The target is a bacterial STAS/SEC14 domain-containing protein.

Target sequence: MVSLEVGKLLLTLRFLPPYADGDERDYLAALAGIGERTDPFMLLTLFGGGGRLSADGERAQALWFKATRKTLSERCLAIAIVRPDASRKMQETFQKLWPMPTKVFQDESEARDFLSSHAPAG

Starting minibinder sequence: SEKEEALEDLRIFLKLVELYLRDGEYDRQMLSAITYSAADIAEQFGLSEELREKARERVEVFKRIDGMSKEEIREFLKKLAEVLRESIAQLEAQ

Predicted complex (target, then binder):
Amino acid sequence: MVSLEVGKLLLTLRFLPPYADGDERDYLAALAGIGERTDPFMLLTLFGGGGRLSADGERAQALWFKATRKTLSERCLAIAIVRPDASRKMQETFQKLWPMPTKVFQDESEARDFLSSHAPAG
Amino acid sequence: SEKEEALEDLRIFLKLVELYLRDGEYDRQMLSAITYSAADIAEQFGLSEELREKARERVEVFKRIDGMSKEEIREFLKKLAEVLRESIAQLEAQ
């Protein structure tokens, strides 16, 4: 199951069980939607860890990271990544890729607390 | 410019590959991003045929990474770093 929930400030991407045949297409479409964002936003990504991409899907995701790195640096205020295999290496990796506050969590509620602390005052 | 953005990407990717070599651990999603992006940049900017071929080879090896030993992965990372260094050098020379 893949979904992209679009709020005024927060985008929530889910790639979670149960997994289905259309998930890769929906995931890549969700990534494109995030990359096309023109207003400031925060990003929450929720992964179940069981979804696998085809070779073509991996290539498309890889090119998305490259194509959007600058756009995200300009428009994305904070990123929280929730994965069951969250690790320090993953944290170090994404912090080198992206200059804005970026953290990796095993727990969704901690991720949402992190994002709330970076929301613009208002 | 597209060239300066590609150089920034390649330099970040090289630092990440060097980190993975230093620590003996890597993030699979990011390694996929680096490997495919290096091949894409080599094609996009018309870097040397030898370098484009090396980058494509890294992609083919990466597709088998789940079955590779720790030492095979270390060799993969060394060759990927070499591709990144050569790409930076060739792109700067343009």

Every structure and every verdict on binding here comes from computation, not from experiment.

## Candidate 1: Y36F

Problem: Tyr36, in the binder's second helix, rests against Glu58, Arg59 and Ala62 of the target. What happens when Y36F removes its hydroxyl group?

Solution: Predicted affinity falls sharply. Phe36 meets the same three residues, but binder residues Ser37 and Asp40 lose their packing against target Lys66, among other shifts. Since the ring is retained, the polar tip of tyrosine may help seat this helix. The starting design remains the template, the best design so far.

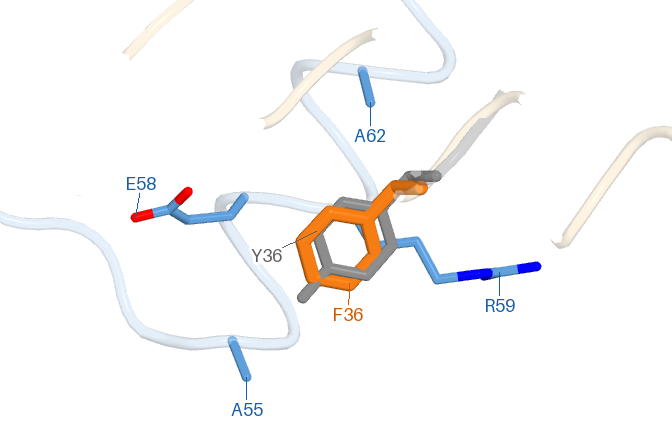
Y36F is shown with target Glu58, Arg59 and Ala62, the old side chain in gray, the new one in orange and the target's residues in blue. Throughout, dashed lines are the polar contacts of just the one model drawn; the text goes by what most predictions agree on, which may be fewer bonds.

## Candidate 2: A33V

Problem: One turn earlier in that helix, Ala33 touches target Ala62 and Phe65. How does the larger, branched side chain of A33V fare?

Solution: This candidate is superior by the score and becomes the template. Val33 has the same two partners, and its extra methyl groups probably fill the space against this nonpolar patch more completely.

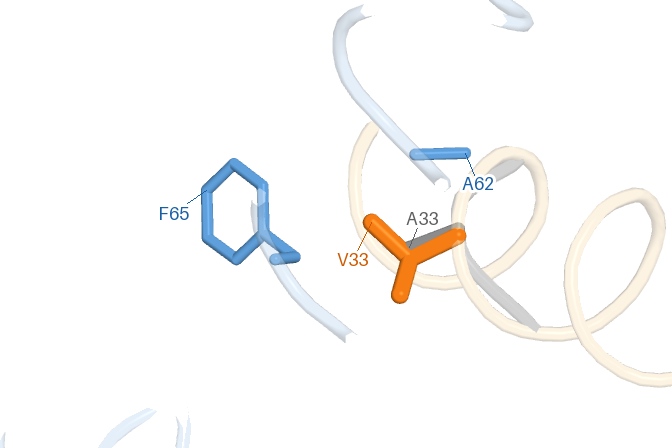
A33V is shown beside target Ala62 and Phe65.

## Candidate 3: V33I

Problem: The binder's Val33 now lies against target Ala62 and Phe65. What does one more carbon, through V33I, do?

Solution: Predicted affinity holds about level, and valine stays. Ile33 keeps the contact with Phe65 but not with Ala62, and binder Gln29 no longer packs against target Gln61. The site seems to tolerate bulk beyond valine without rewarding it.

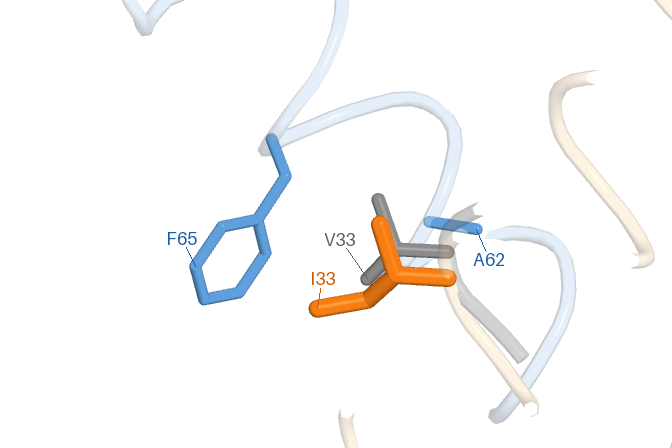
V33I appears with target Ala62 and Phe65.

## Candidate 4: E5Y and Y20T

Problem: In the binder's first helix, Glu5 touches target Lys70, while Tyr20 leans on target Lys89 and hydrogen bonds to target Thr93. What follows from making E5Y and Y20T together?

Solution: The pair is about even with the template by the score, and neither substitution is kept. Tyr5 still touches Lys70, whereas the short Thr20 has no lasting contact with the target. The contacts of Tyr20 may be dispensable, although opposing effects of the two substitutions could also cancel.

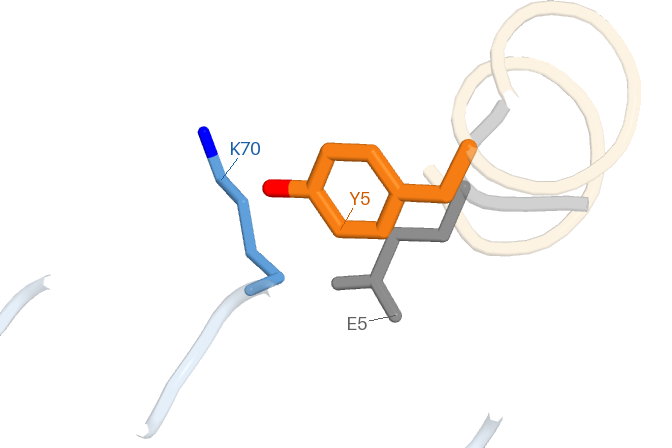
E5Y is drawn next to target Lys70.

## Candidate 5: E25D

Problem: Glu25, in the loop between the binder's first two helices, lies against target Lys89. E25D keeps the negative charge on a shorter side chain. Does the length matter?

Solution: Predicted binding is essentially unchanged, so the template keeps Glu25. Aspartate still reaches Lys89, which suggests that either acid can serve here.

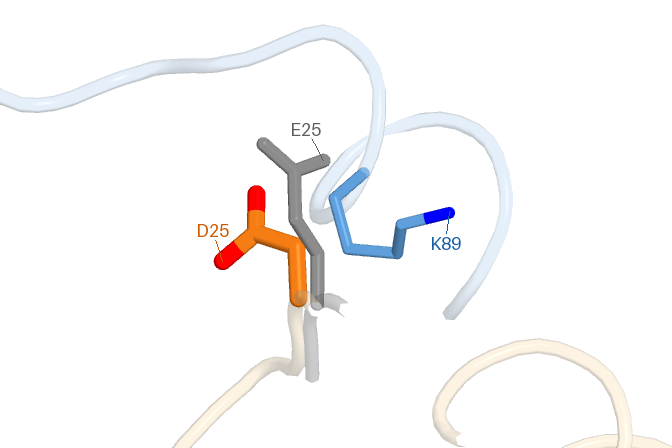
E25D is shown with target Lys89.

## Candidate 6: R28K

Problem: Arg28, at the start of the binder's second helix, forms a salt bridge with target Glu58 and sits near the like charge of target Arg52. How does lysine compare in R28K?

Solution: The substitution is predicted to diminish binding, and Arg28 stays. Lys28 loses the salt bridge yet remains close to Arg52. In this template, repulsion left without a balancing attraction is a plausible cause, even though binder Ser32 gains a hydrogen bond to Glu58.

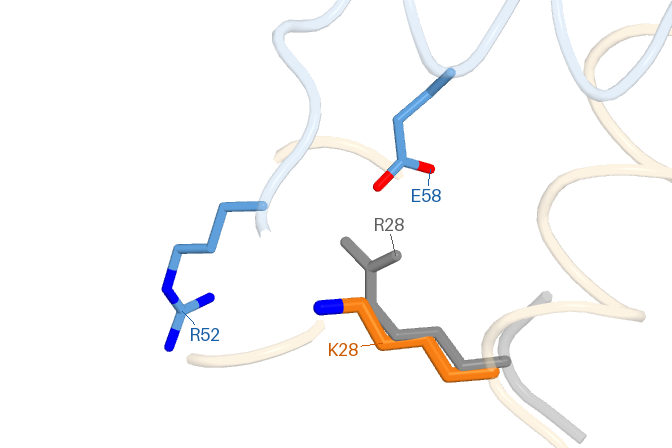
R28K appears alongside target Arg52 and Glu58.

## Candidate 7: D9L

Problem: Asp9, in the binder's first helix, makes a salt bridge with target Arg69. What comes of trading that charge for a hydrophobic side chain with D9L?

Solution: Predicted affinity rises, and Leu9 joins Val33 in the template. The salt bridge is gone, and leucine instead packs against target Lys66. Lysine carries its charge at the end of a long hydrocarbon stem, so covering that stem may be worth more than an ion pair at the surface.

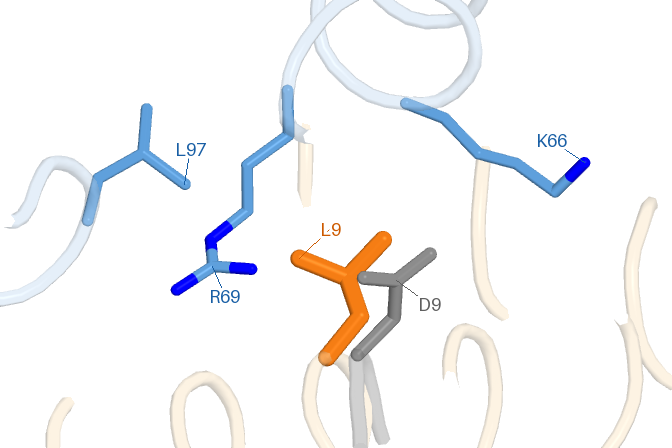
D9L is shown among target Lys66, Arg69 and Leu97.

## Candidate 8: E8D

Problem: The neighbouring binder residue, Glu8, also forms a salt bridge with target Arg69. What is the effect of shortening it with E8D?

Solution: By the score, little changes, and the template retains Glu8. Asp8 makes no consistent contact with the target, so this salt bridge apparently contributes little, as is common for ion pairs exposed to water.

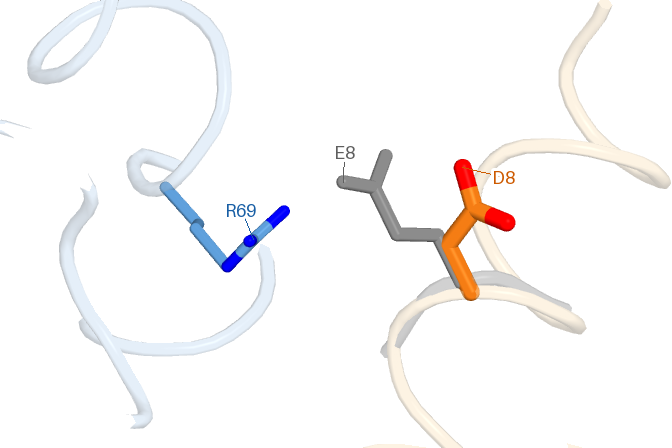
E8D is drawn with target Arg69.

## Candidate 9: D40Y

Problem: Asp40, in the binder's second helix, touches target Leu63 and pairs its charge with target Lys66. How does the aromatic ring of D40Y suit this spot?

Solution: The candidate is far inferior by the score and is set aside. Tyr40 lies against both Leu63 and Lys66 but cannot form the salt bridge. Binder Gln29 and Ser37 also lose their packing against target Gln61 and Lys66, respectively. Both the missing charge and a bulky ring nudging the helix could be responsible.

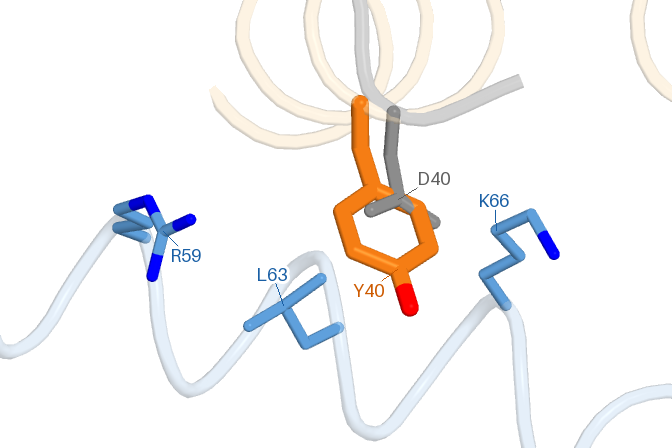
D40Y is shown with target Arg59, Leu63 and Lys66.

## Candidate 10: R28K with Leu9 present

Problem: Binder Arg28 still bridges to target Glu58, close to target Arg52. What does R28K do now that the template carries Leu9?

Solution: This time predicted affinity hardly moves, and the template is unchanged. Lys28 only grazes Glu58, but it is no longer close to Arg52. Elsewhere, binder Leu9 and Phe13 gain contact with target Phe65, and binder Glu25 bridges to target Lys89, while binder Tyr20 loses its contacts. Less repulsion and the new interactions may offset the losses, so the cost of a substitution seems to depend on its surroundings.

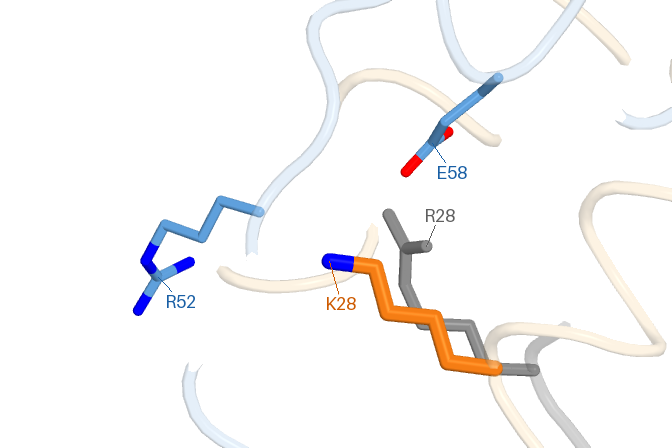
R28K is drawn near target Arg52 and Glu58.

## Candidate 11: E25K

Problem: The binder's loop residue Glu25 rests on the positively charged target Lys89. What happens when E25K reverses its charge?

Solution: The candidate roughly ties with the template by the score and is not carried forward. Lys25 has no stable partner on the target. A loop side chain can probably turn toward solvent to escape a like charge, and the original contact seems to be worth little.

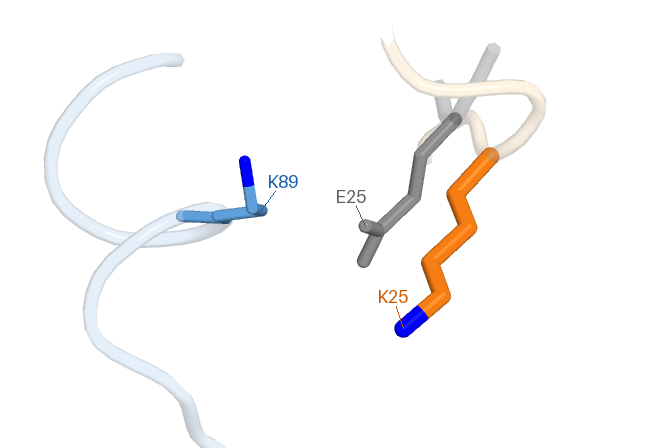
E25K appears with target Lys89.

## Candidate 12: D40W

Problem: Binder Asp40 contacts target Leu63 and forms a salt bridge with target Lys66. How does tryptophan perform there in D40W?

Solution: Predicted affinity falls steeply, so Asp40 stays. Like tyrosine, Trp40 touches Leu63 and Lys66 without a salt bridge, and binder Gln29 and Ser37 lose the same packing as before. Two aromatics with one pattern suggest a need for small size, negative charge or both.

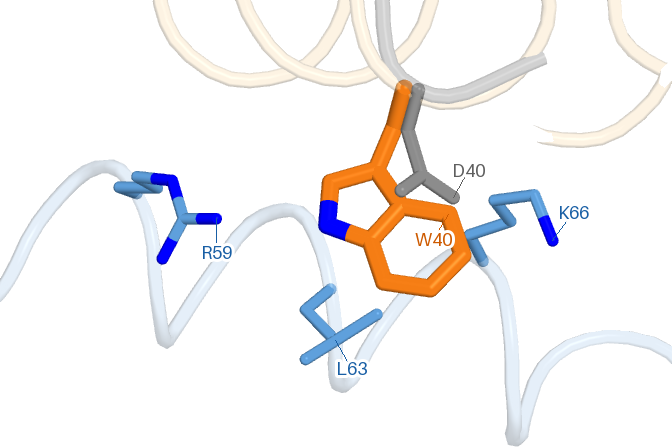
D40W is shown beside target Arg59, Leu63 and Lys66.

## Candidate 13: Y36K

Problem: The ring of binder Tyr36 lies across target Glu58, Arg59 and Ala62. What does a flexible, positive side chain do there in Y36K?

Solution: It is predicted to diminish binding greatly, and the template keeps Tyr36. The binder docks in a different arrangement, in which Lys36 has no persistent target contact. A positive charge may be poorly accommodated beside Arg59, though the changed docking makes a single cause hard to assign.

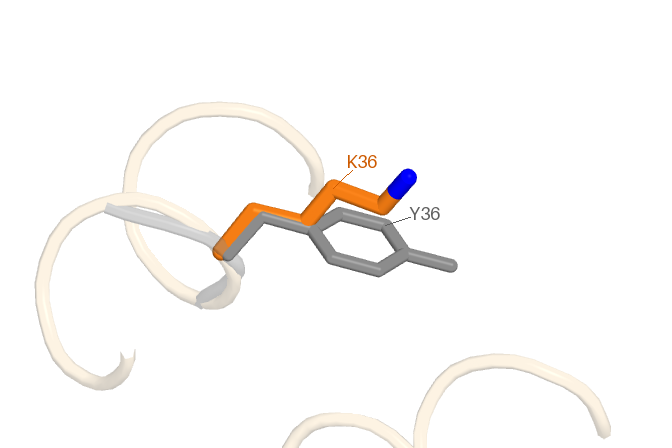
Y36K is shown with the old binder laid onto the new pose, with no target residue near enough to draw.

## Candidate 14: K63H

Problem: Lys63, in the binder's third helix, only brushes target Ala55. Does K63H make a difference?

Solution: Predicted binding stays much the same, and Lys63 is retained. Histidine makes equally slight contact with Ala55, so the position is probably too peripheral for this exchange to count.

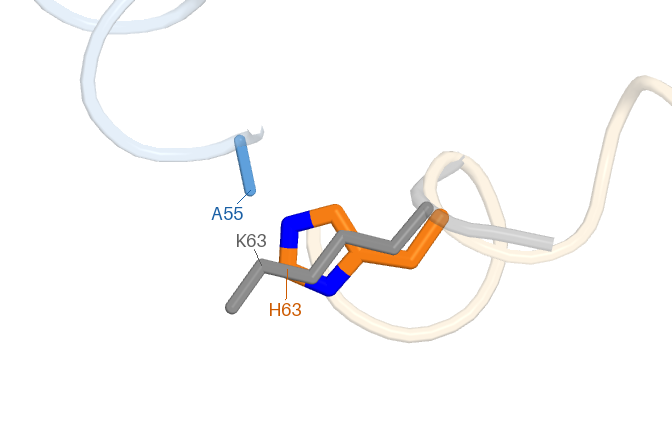
K63H is drawn beside target Ala55.

## Candidate 15: L19S and M30G

Problem: Leu19, in the binder's first helix, lightly touches target Lys89, Glu92 and Lys96. Met30, in its second helix, sits against target Thr93, Phe94 and Leu97. What results when L19S and M30G shrink both?

Solution: Together they are predicted to boost binding, and both enter the template. Ser19 hydrogen bonds to Lys89 and Glu92, while Gly30 only skims the former partners of methionine. Binder Ile12 gains packing against target Lys96 and Leu97, and binder Leu9 against target Phe65, though binder Val33 and Ser37 lose some of theirs. Serine may suit its charged neighbours better than leucine, and removing methionine may let the first helix settle closer. Neither substitution is tested alone, so the credit belongs to the pair.

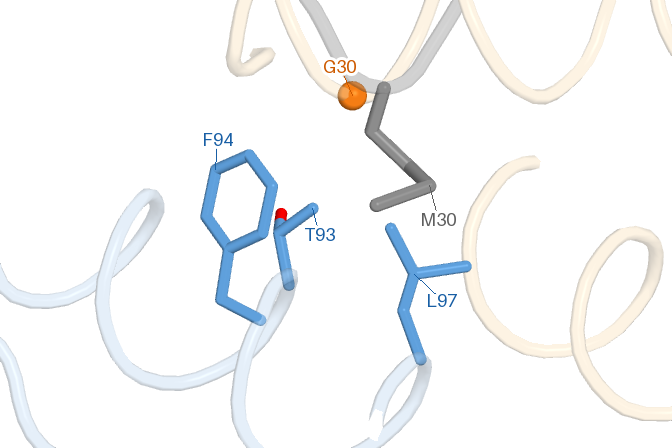
M30G is shown facing target Thr93, Phe94 and Leu97.

## Candidate 16: E25R

Problem: In the new template, binder Glu25 still lies against target Lys89. How does the long, positive side chain of E25R fare?

Solution: Predicted affinity is about steady, and Glu25 remains. Arg25 makes only glancing contact with Lys89. With aspartate, lysine and arginine all tolerated, charge appears unimportant at this loop position.

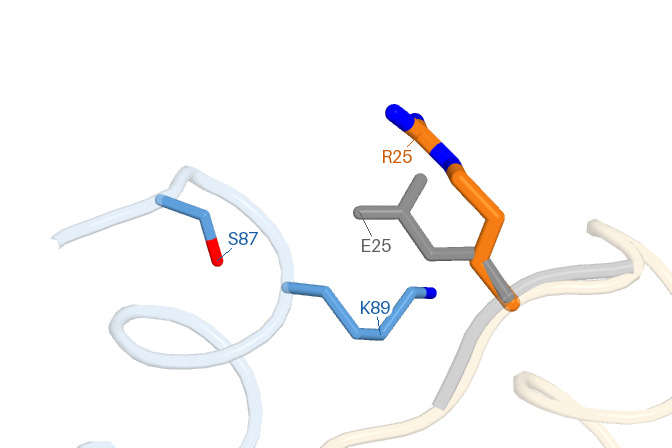
E25R appears near target Ser87 and Lys89.

## Candidate 17: E5Y

Problem: Binder Glu5 now both touches target Lys70 and forms a salt bridge with it. What does E5Y do on its own?

Solution: The candidate is comparable to the template by the score and is not adopted. Tyr5 lies against target Arg69 and Lys70 and hydrogen bonds to the backbone of target Lys66. These contacts may simply repay the loss of the salt bridge.

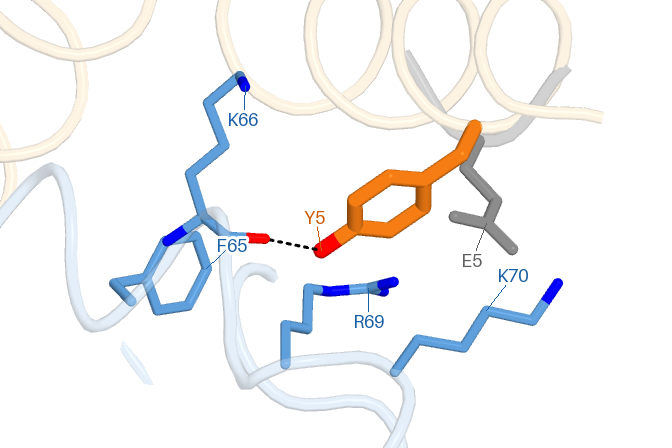
E5Y is shown with target Phe65, Lys66, Arg69 and Lys70.

## Candidate 18: Y36N

Problem: Binder Tyr36 continues to cover target Glu58, Arg59 and Ala62. What happens when Y36N replaces the ring with a small amide?

Solution: Predicted binding is nearly unaffected, and tyrosine stays in the template. Asn36 keeps contact with Arg59 and Ala62. Tyrosine and asparagine share an uncharged hydrogen-bonding group that phenylalanine and lysine lack, which may matter more than the ring. That reading is tentative, because the contacts show no hydrogen bond from this position to the target and the variants are tested on different templates.

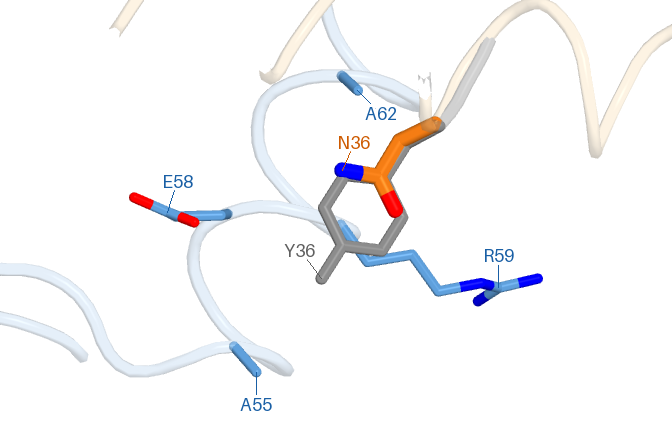
Y36N is drawn with target Ala55, Glu58, Arg59 and Ala62.

## Candidate 19: V33L and I41T

Problem: In the binder's second helix, Val33 touches target Phe65 and Ile41 touches target Lys66. What is the joint effect of V33L and I41T?

Solution: Predicted affinity neither rises nor falls appreciably, so the template stands. Leu33 reaches target Gln61, Ala62, Phe65 and Phe94, and Thr41 hydrogen bonds to Lys66, while binder Asp40 loses its packing against that lysine. Gains and losses may balance, but the two substitutions cannot be judged separately.

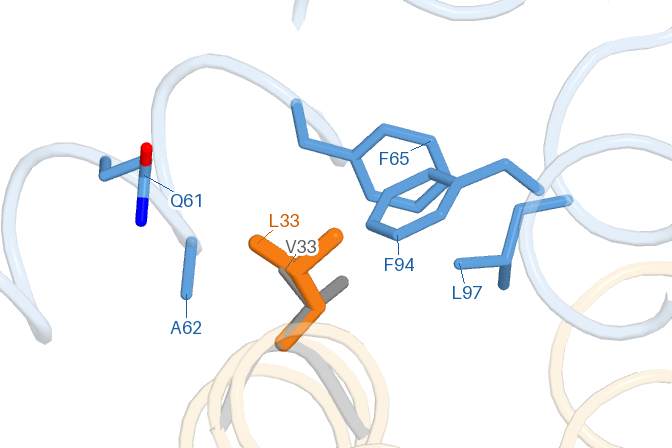
V33L is shown among target Gln61, Ala62, Phe65, Phe94 and Leu97.

## The resulting design and what the target wants

The best design is candidate 15, which carries D9L, L19S, M30G and A33V and is far superior to the start by the score. Its interface is predicted with confidence.

Final sequence: SEKEEALELLRIFLKLVESYLRDGEYDRQGLSVITYSAADIAEQFGLSEELREKARERVEVFKRIDGMSKEEIREFLKKLAEVLRESIAQLEAQ

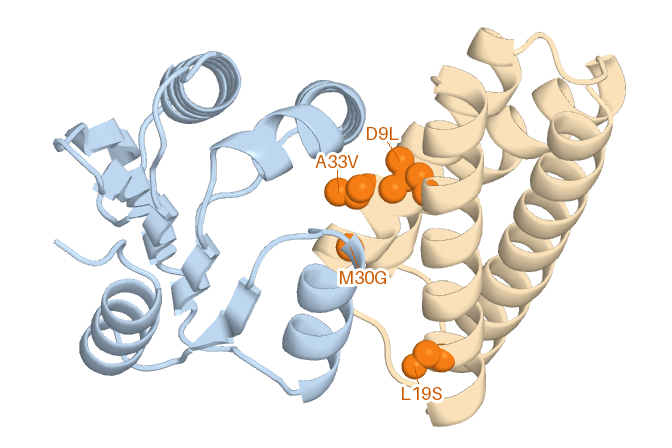
The whole final complex is shown with the target in pale blue, the binder in pale orange and the side chains that differ from the start as orange spheres.

The predictions favor hydrophobic side chains around target Phe65 and the stem of target Lys66. On the binder, that means leucine over aspartate at position 9 and valine over alanine at 33, where still larger residues show no further gain. They also favor binder Ser19 and Gly30 as a pair, with serine hydrogen bonding to target Lys89 and Glu92 and glycine facing target Thr93, Phe94 and Leu97.

The binder's second helix holds the positions most sensitive to substitution. At 40, the predictions favor a small acid paired with target Lys66 and strongly penalize large aromatics. At 36, they favor an uncharged polar residue, tyrosine or asparagine, and count heavily against phenylalanine and lysine. At 28, arginine bridging to target Glu58 is the safer choice, since lysine at best matches it.

Binder positions 5, 8, 25 and 63 accept the substitutions tried with little predicted effect. Overall, the predictions favor snug nonpolar packing near target Phe65, flanked by polar partners for the target's charged residues, without added bulk at binder position 40 or a positive charge at 36.